# Fitting a minibinder to thioredoxin

The surface this binder covers is a patch of loops and helix, with exposed hydrophobic side chains among a few polar ones. It belongs to thioredoxin, a small redox protein, here from Actinomycetes.

Target sequence: MGVIKSVTDADFSTEVLKSDKPVIVDFWAEWCGPCRQVAPILEEIATEHADKLTVVKLNIDENPATPRDYGVLQIPTLNVYKGGEVVKQIIGAKPKAMLLRELEGII

Starting binder, 76 residues: DKPFKGKSIKEILEESEDSIEFFIEIGISEEQIVRDLAGIFAWRFRVEKGDKKPKLLKKYMKEFIKETREMIKELQ

Co-folded model of the target and the binder:
Amino acid sequence: MGVIKSVTDADFSTEVLKSDKPVIVDFWAEWCGPCRQVAPILEEIATEHADKLTVVKLNIDENPATPRDYGVLQIPTLNVYKGGEVVKQIIGAKPKAMLLRELEGII
Amino acid sequence: DKPFKGKSIKEILEESEDSIEFFIEIGISEEQIVRDLAGIFAWRFRVEKGDKKPKLLKKYMKEFIKETREMIKELQ
């Protein structure tokens, strides 16, 4: 059981936009092979940086409104929210070192 | 040719280059990489163009698969 919790269109504002910490949102789908490659990397980051950020995931088939609202047109996509705003968008599967470079200055 | 708003297949694949390199490094086969990226391409096509243009999807998919294989060989 991982530390990454699922969010929905219904609770996105509360869980992501109103969070006191930066939030990484992993937009994924069951059929997405590359999404499965990123998942263990995100579990590592979530565990290692739990005091500085939150990592959640959102299934795009079950929750179509949020990816539409934020223009998500590829998966996996990681949006980083801080203070209710997208401060970074990471499109496509990336190795851990690249993800951590993208997070510099945010955490 | 531009299957999505203002982006050619070549531009789409250039955006995916880091991901393809990652998949090669962790040992995912060329055929699996092609299948995974084709699935994502088809999903995006349905999102942007709807599902009533199967001939257009088939045309772009054929080109996308060809270009993806070429990039994989280039990166190896």

The binder's first helix lies against target Gln37 and the Ala93 to Pro95 loop, while its second meets target Trp31 and Leu73. Both touch target Pro34.

All structures and binding effects here come from computation, not experiment. Each design is ranked against its parent, the best design so far. Mutations always refer to the binder.

## Design 1

Q: Does D36E weaken predicted binding?

A: Yes, greatly. Binder Asp36, in the second helix, rests against target Pro34. Glutamate keeps the charge but is one carbon longer, and the variant has no reliable pose, so contacts cannot explain the loss.

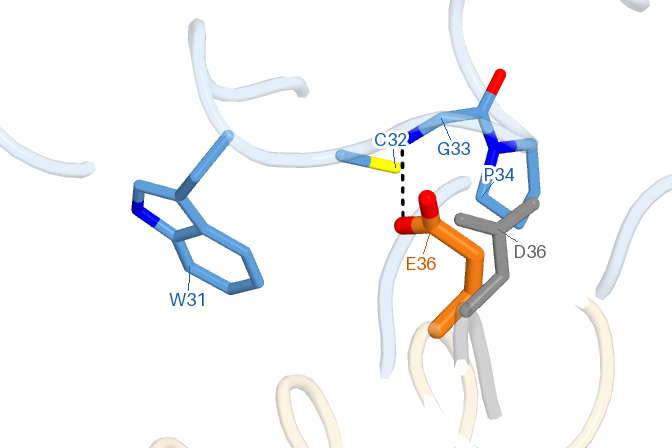
D36E beside target Trp31 to Pro34, with the old side chain gray, the new one orange and target residues blue. Here and below, any dashes link polar atoms that lie close in one sampled model; some don't hold up in repeat predictions, and the text doesn't count them.

## Design 2

Q: Is the K7L and G39A variant predicted to bind better than the parent, worse, or the same?

A: Far better, and it becomes the parent. Binder Gly39, in the second helix, only grazes target Trp31, whereas alanine packs against it. Loop position 7 makes no lasting contact either way. The added methyl plausibly fills a gap and steadies the helix, though neither mutation is tested alone.

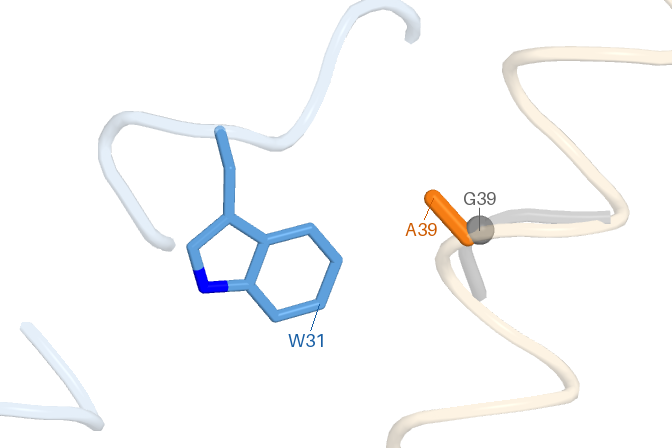
G39A beside target Trp31.

## Design 3

Q: Do F23V and D36R make this a better or a worse binder?

A: A much worse one, by prediction. Binder Phe23, in the first helix, contacts target Pro34 and Ala93, and binder Asp36 shares that proline. With the ring removed and the charge reversed, no dependable pose emerges. Either mutation could be responsible.

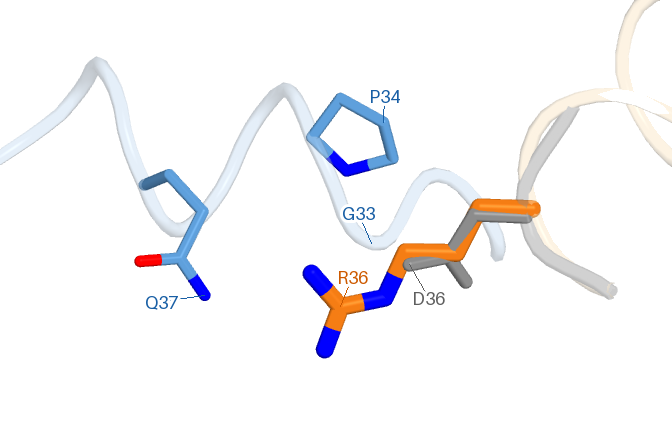
D36R, laid onto the parent's pose, near target Gly33, Pro34 and Gln37.

## Design 4

Q: Do D36F and I40V strengthen or weaken the modelled complex?

A: They weaken it sharply. Binder Phe36 keeps target Pro34 and adds Trp31, Cys32 and Ile75. One turn along, position 40 trades target Pro34 and Ile75 for Trp31 and Gln74. Touching more residues need not mean fitting better.

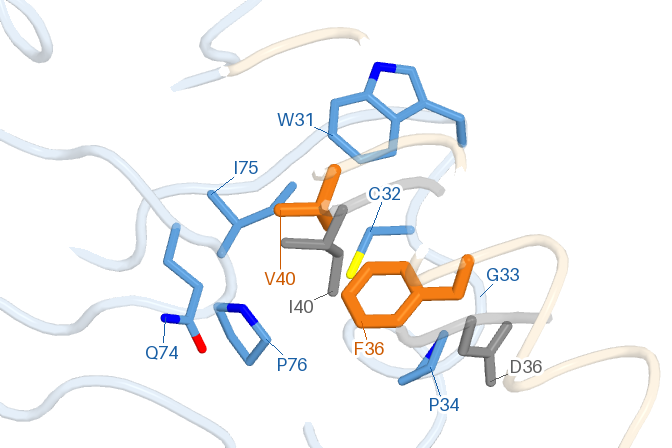
D36F and I40V among target Trp31, Cys32, Pro34, Gln74 and Ile75.

## Design 5

Q: What's the verdict on F22Q with W43Y?

A: Unfavorable, with far weaker predicted binding. In the parent, Phe22 covers target Ala93 to Pro95, and binder Trp43 lies against target Trp31, Ile60 and Leu73 to Ile75. The variant cannot be placed reliably, perhaps because both helices lose hydrophobic surface at once.

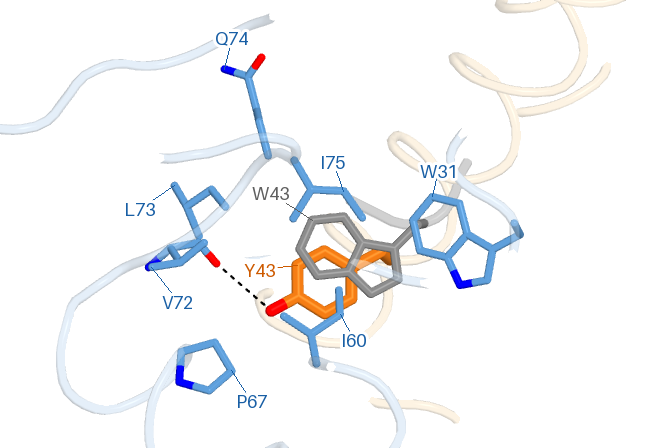
W43Y among target Trp31, Ile60 and Val72 to Ile75.

## Design 6

Q: Does D36L weaken computed binding?

A: Yes, severely. Leucine branches like aspartate but has no charge, and the parent's contact with target Pro34 gives way to an uncertain pose. Shape alone seems insufficient here.

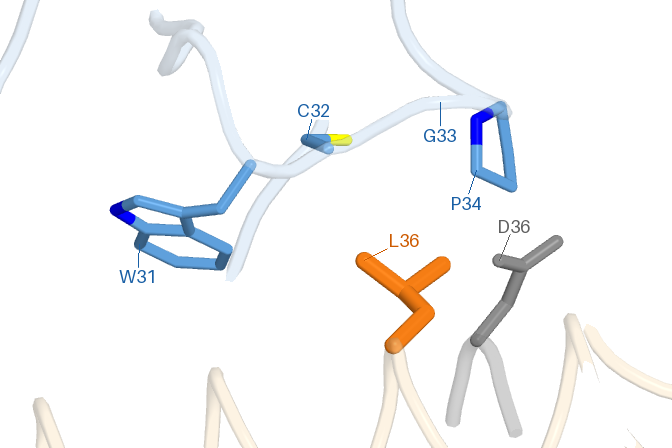
D36L beside target Trp31 to Pro34.

## Design 7

Q: Is the S16E and W43Y variant better than the parent, worse, or the same?

A: Worse, in predicted binding. Binder position 16 skims target Gln74 before and after. Tyrosine keeps most of the tryptophan's partners but loses target Ile75. Binder Ile40 also loses that residue, and binder Ile28 leaves target Gln37. The smaller ring is a plausible cause, though it is not isolated here.

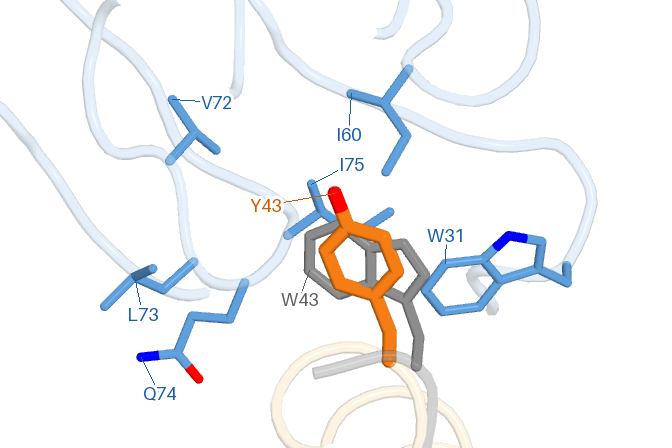
W43Y with target Trp31, Ile60, Leu73, Gln74 and Ile75.

## Design 8

Q: Does E48Y give a better or a worse binder?

A: A worse one, as modelled. Binder Glu48, in the second helix, leans on target Leu73, while tyrosine finds no stable contact. Binder Arg44 gains a hydrogen bond to that leucine's backbone, which apparently does not compensate.

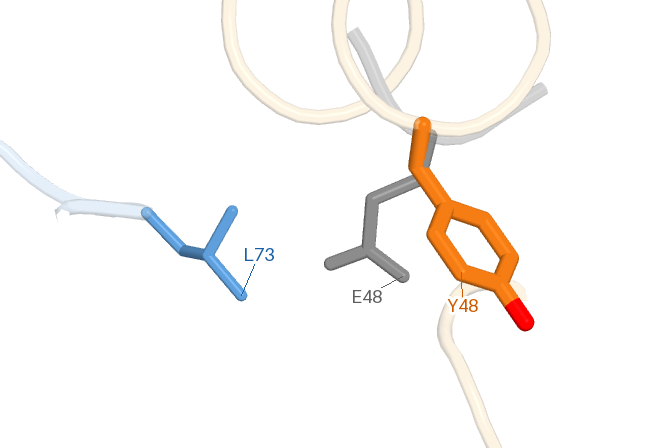
E48Y near target Leu73.

## Design 9

Q: Does D36T strengthen or weaken the predicted complex?

A: It weakens it greatly. Threonine keeps target Pro34 and adds Cys32. Binder Ile40 leaves the proline for target Trp31 and Gln74, while binder Ile28 picks it up. Lost charge, shifted packing or threonine's poor fit to helices could each contribute.

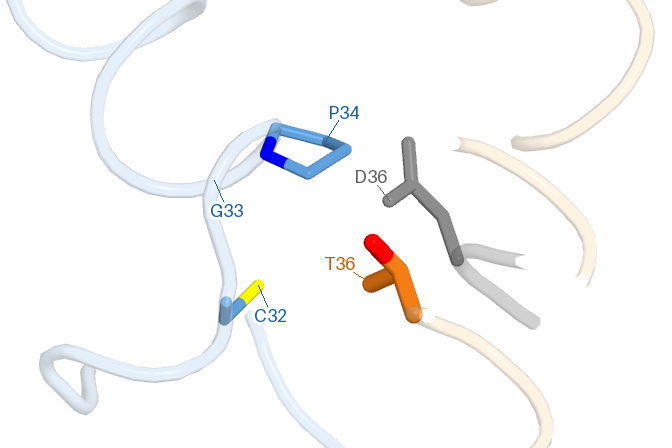
D36T beside target Cys32, Gly33 and Pro34.

## Design 10

Q: What's the verdict on S19T?

A: Favorable: predicted binding improves, and this becomes the parent. Binder Ser19, in the first helix, hydrogen-bonds to the backbone of target Ala93. Threonine preserves that bond and also packs against target Pro34, probably thanks to its extra methyl.

Elsewhere, binder Ser16 gains a hydrogen bond to target Gln74, and binder Lys5 reaches target Leu73. Binder Phe23 and Ile28 lose target Ala93 and Gln37, respectively.

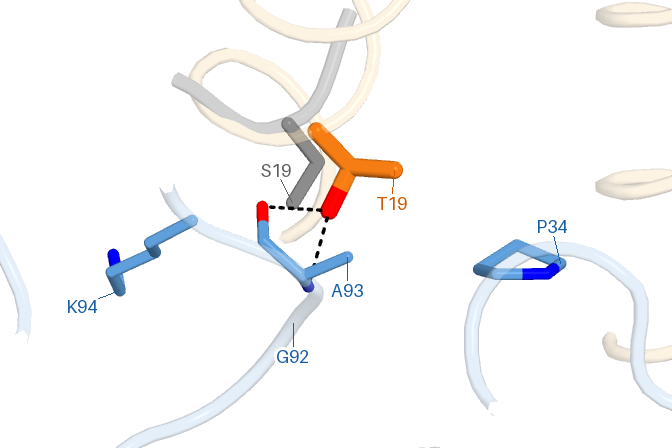
S19T beside target Pro34 and Gly92 to Lys94.

## Design 11

Q: Does D36L weaken predicted binding in this new parent?

A: Yes, again by a wide margin. Leucine adds target Trp31 and Cys32 to the aspartate's Pro34 contact. Among other shifts, binder Thr19 loses that proline and binder Asp18 loses target Met98. Extra hydrophobic contact appears to be no substitute for the carboxylate.

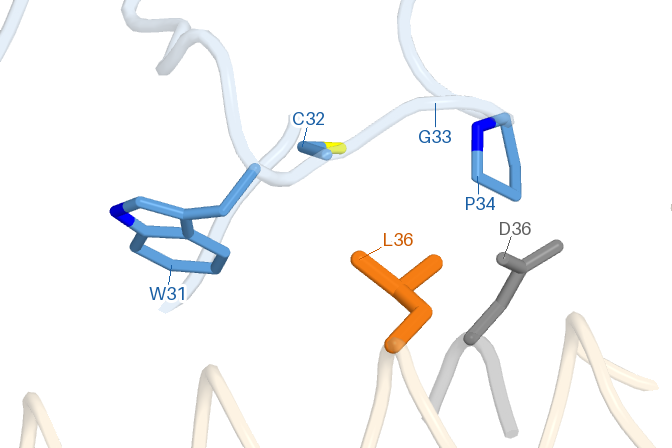
D36L with target Trp31, Cys32, Gly33 and Pro34.

## Design 12

Q: With W43Y alone, is predicted binding better, worse, or the same?

A: Far worse. Tyrosine retains target Trp31, Ile60, Leu73 and Gln74 but loses Val72 and Ile75. The contacts gained with S19T also vanish, although binder Glu15 now hydrogen-bonds to target Gln74. Tryptophan's double ring probably spans this patch better than a single ring can.

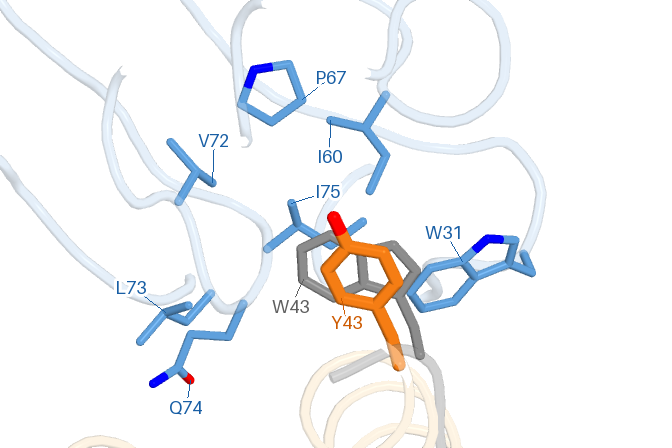
W43Y against target Trp31, Ile60 and Val72 to Ile75.

## Design 13

Q: Do E11D and F23L turn this into a better or a worse binder?

A: A better one, by prediction, and both are carried forward. Binder position 11, in the first helix, has no persistent contact either way. Binder Phe23 presses on target Pro34 and Gln37, which leucine only brushes. Binder Phe22 gains target Gln37, while binder Lys5 and Asp18 lose target Leu73 and Met98, respectively. Leucine may give its neighbor room, but the two mutations' effects cannot be separated.

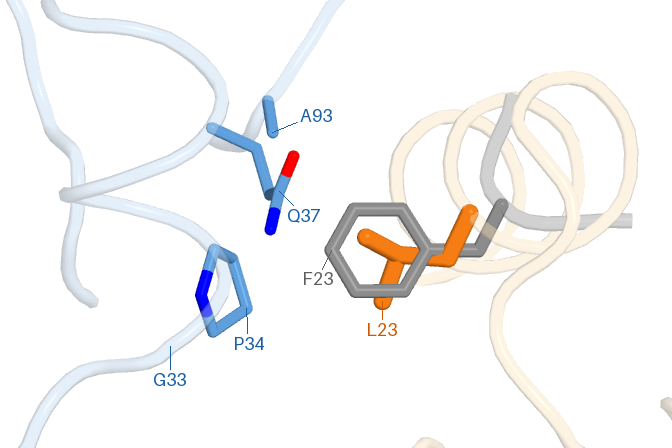
F23L near target Pro34, Gln37 and Ala93.

## Design 14

Q: Do A39G and I40S strengthen or weaken the computed complex?

A: They weaken it heavily. Binder Ala39 sits against target Trp31, and binder Ile40 against target Pro34 and Ile75. Glycine and serine manage only glancing contacts, and binder Thr19 and Trp43 lose some packing too. Together the mutations probably hollow out the hydrophobic center of the interface.

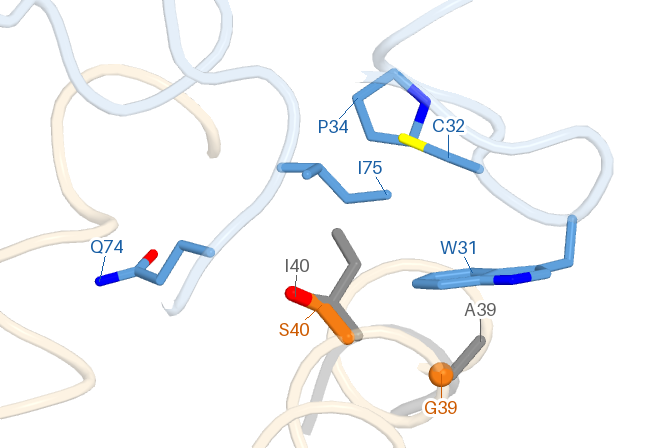
A39G and I40S near target Trp31, Pro34, Gln74 and Ile75.

## Design 15

Q: What's the verdict on R46K with V47L?

A: Neutral. Predicted binding is about the same, so the parent stays. Binder position 46 makes no regular contact, and position 47 goes from skimming target Leu73 to skimming Val72 as well. Binder Glu48 loses its contact with that leucine. These conservative second-helix swaps seem too peripheral to matter much.

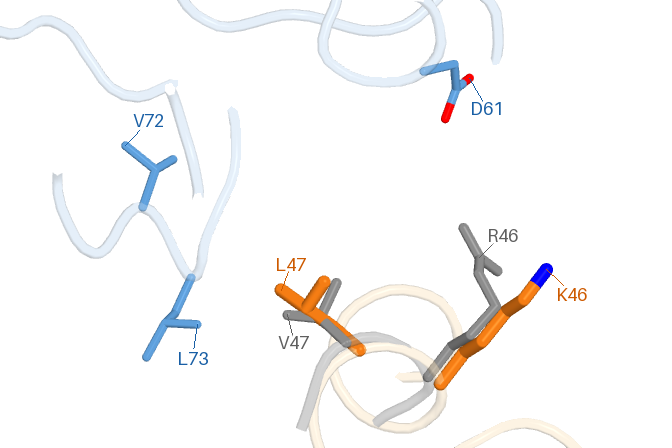
R46K and V47L near target Asp61, Val72 and Leu73.

## Design 16

Q: Does R44W weaken predicted binding?

A: Yes, it does. Both side chains lie against target Leu73, so the local contacts offer little explanation. On the other helix, binder Thr19 loses its packing against target Ala93, suggesting that the rigid ring shifts the binder.

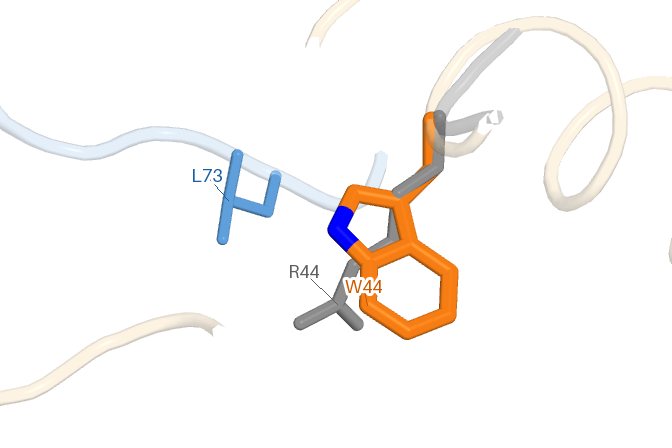
R44W beside target Leu73.

## Design 17

Q: Is the Q32E variant expected to bind better than the parent, worse, or the same?

A: About the same, and it is not kept. Neither side chain at this second-helix position holds a target contact, which may be why the added charge matters little.

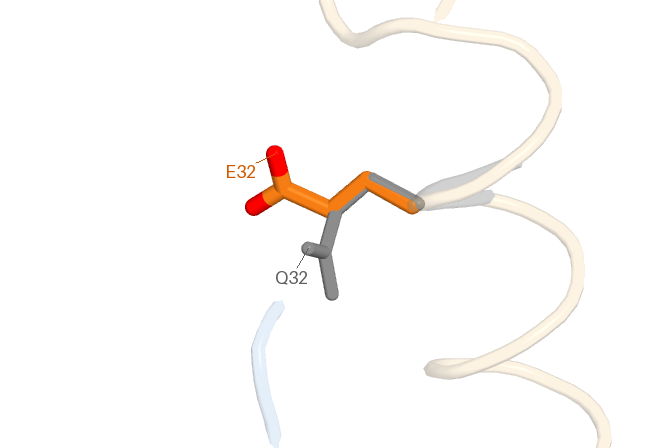
Q32E, with no target residue close enough to draw.

## Design 18

Q: Does E48R make a better or a worse binder?

A: Neither; predicted binding stays comparable, and the parent stands. Arginine rests on target Leu73 as glutamate does. The contact probably relies on the flexible carbon stem they share, whatever the charge at its tip.

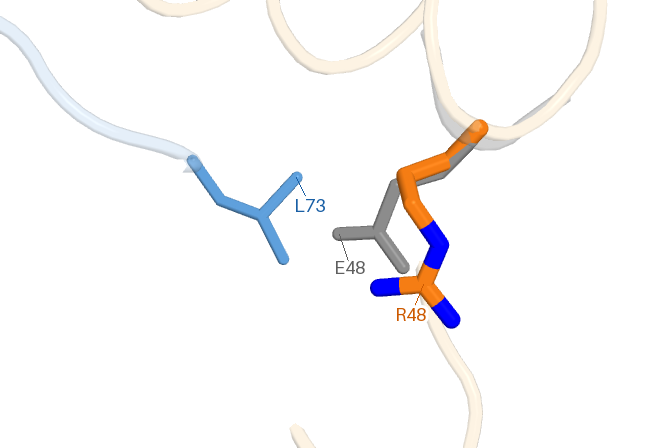
E48R beside target Leu73.

## Design 19

Q: Does D36E strengthen or weaken this parent's modelled complex?

A: It does neither appreciably, so aspartate stays. Glutamate keeps target Pro34 and adds Gly33. These residues begin a target helix, where a negative charge is often favorable, which may explain why only an acidic replacement is tolerated. The same mutation fares far worse in Design 1, so that tolerance seems to depend on the rest of the binder.

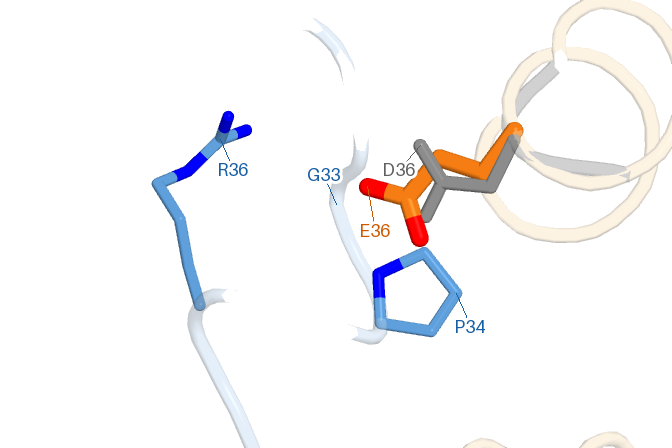
D36E near target Gly33, Pro34 and Arg36.

## What the target asks of a binder

The best overall is Design 13, which carries K7L, E11D, S19T, F23L and G39A. It is predicted to bind far better than the start, with a confidently modelled interface.

Final sequence: DKPFKGLSIKDILEESEDTIEFLIEIGISEEQIVRDLAAIFAWRFRVEKGDKKPKLLKKYMKEFIKETREMIKELQ

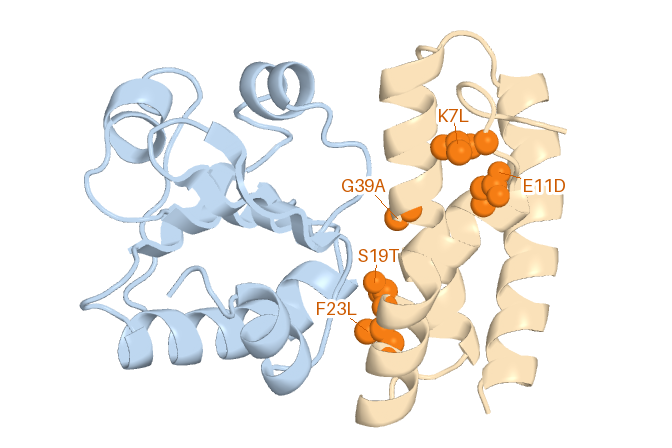
The final complex, with the target pale blue, the binder pale orange and side chains that differ from the start as orange spheres.

On the binder's second helix, the predictions favor tryptophan at 43, spanning target Trp31, Ile60 and Leu73 to Ile75. They also favor alanine at 39 against target Trp31 and isoleucine at 40 against target Pro34 and Ile75, though that evidence comes from paired mutations. Position 36 does best with an acid, most dependably aspartate. Long, flexible side chains at 44 and 48 suit target Leu73.

On the first helix, they favor threonine at 19, which combines packing with a hydrogen bond to the backbone of target Ala93. The best design also has leucine at 23 and keeps Phe22 across target Gln37, Ile41 and Ala93 to Pro95. Its Asp18 forms a salt bridge with target Lys94, and its Ser16 hydrogen-bonds to target Gln74.

The predictions argue against non-acidic residues at binder position 36, tyrosine at 43, shrinking 39 and 40 together, and bulky aromatic rings at 44 or 48.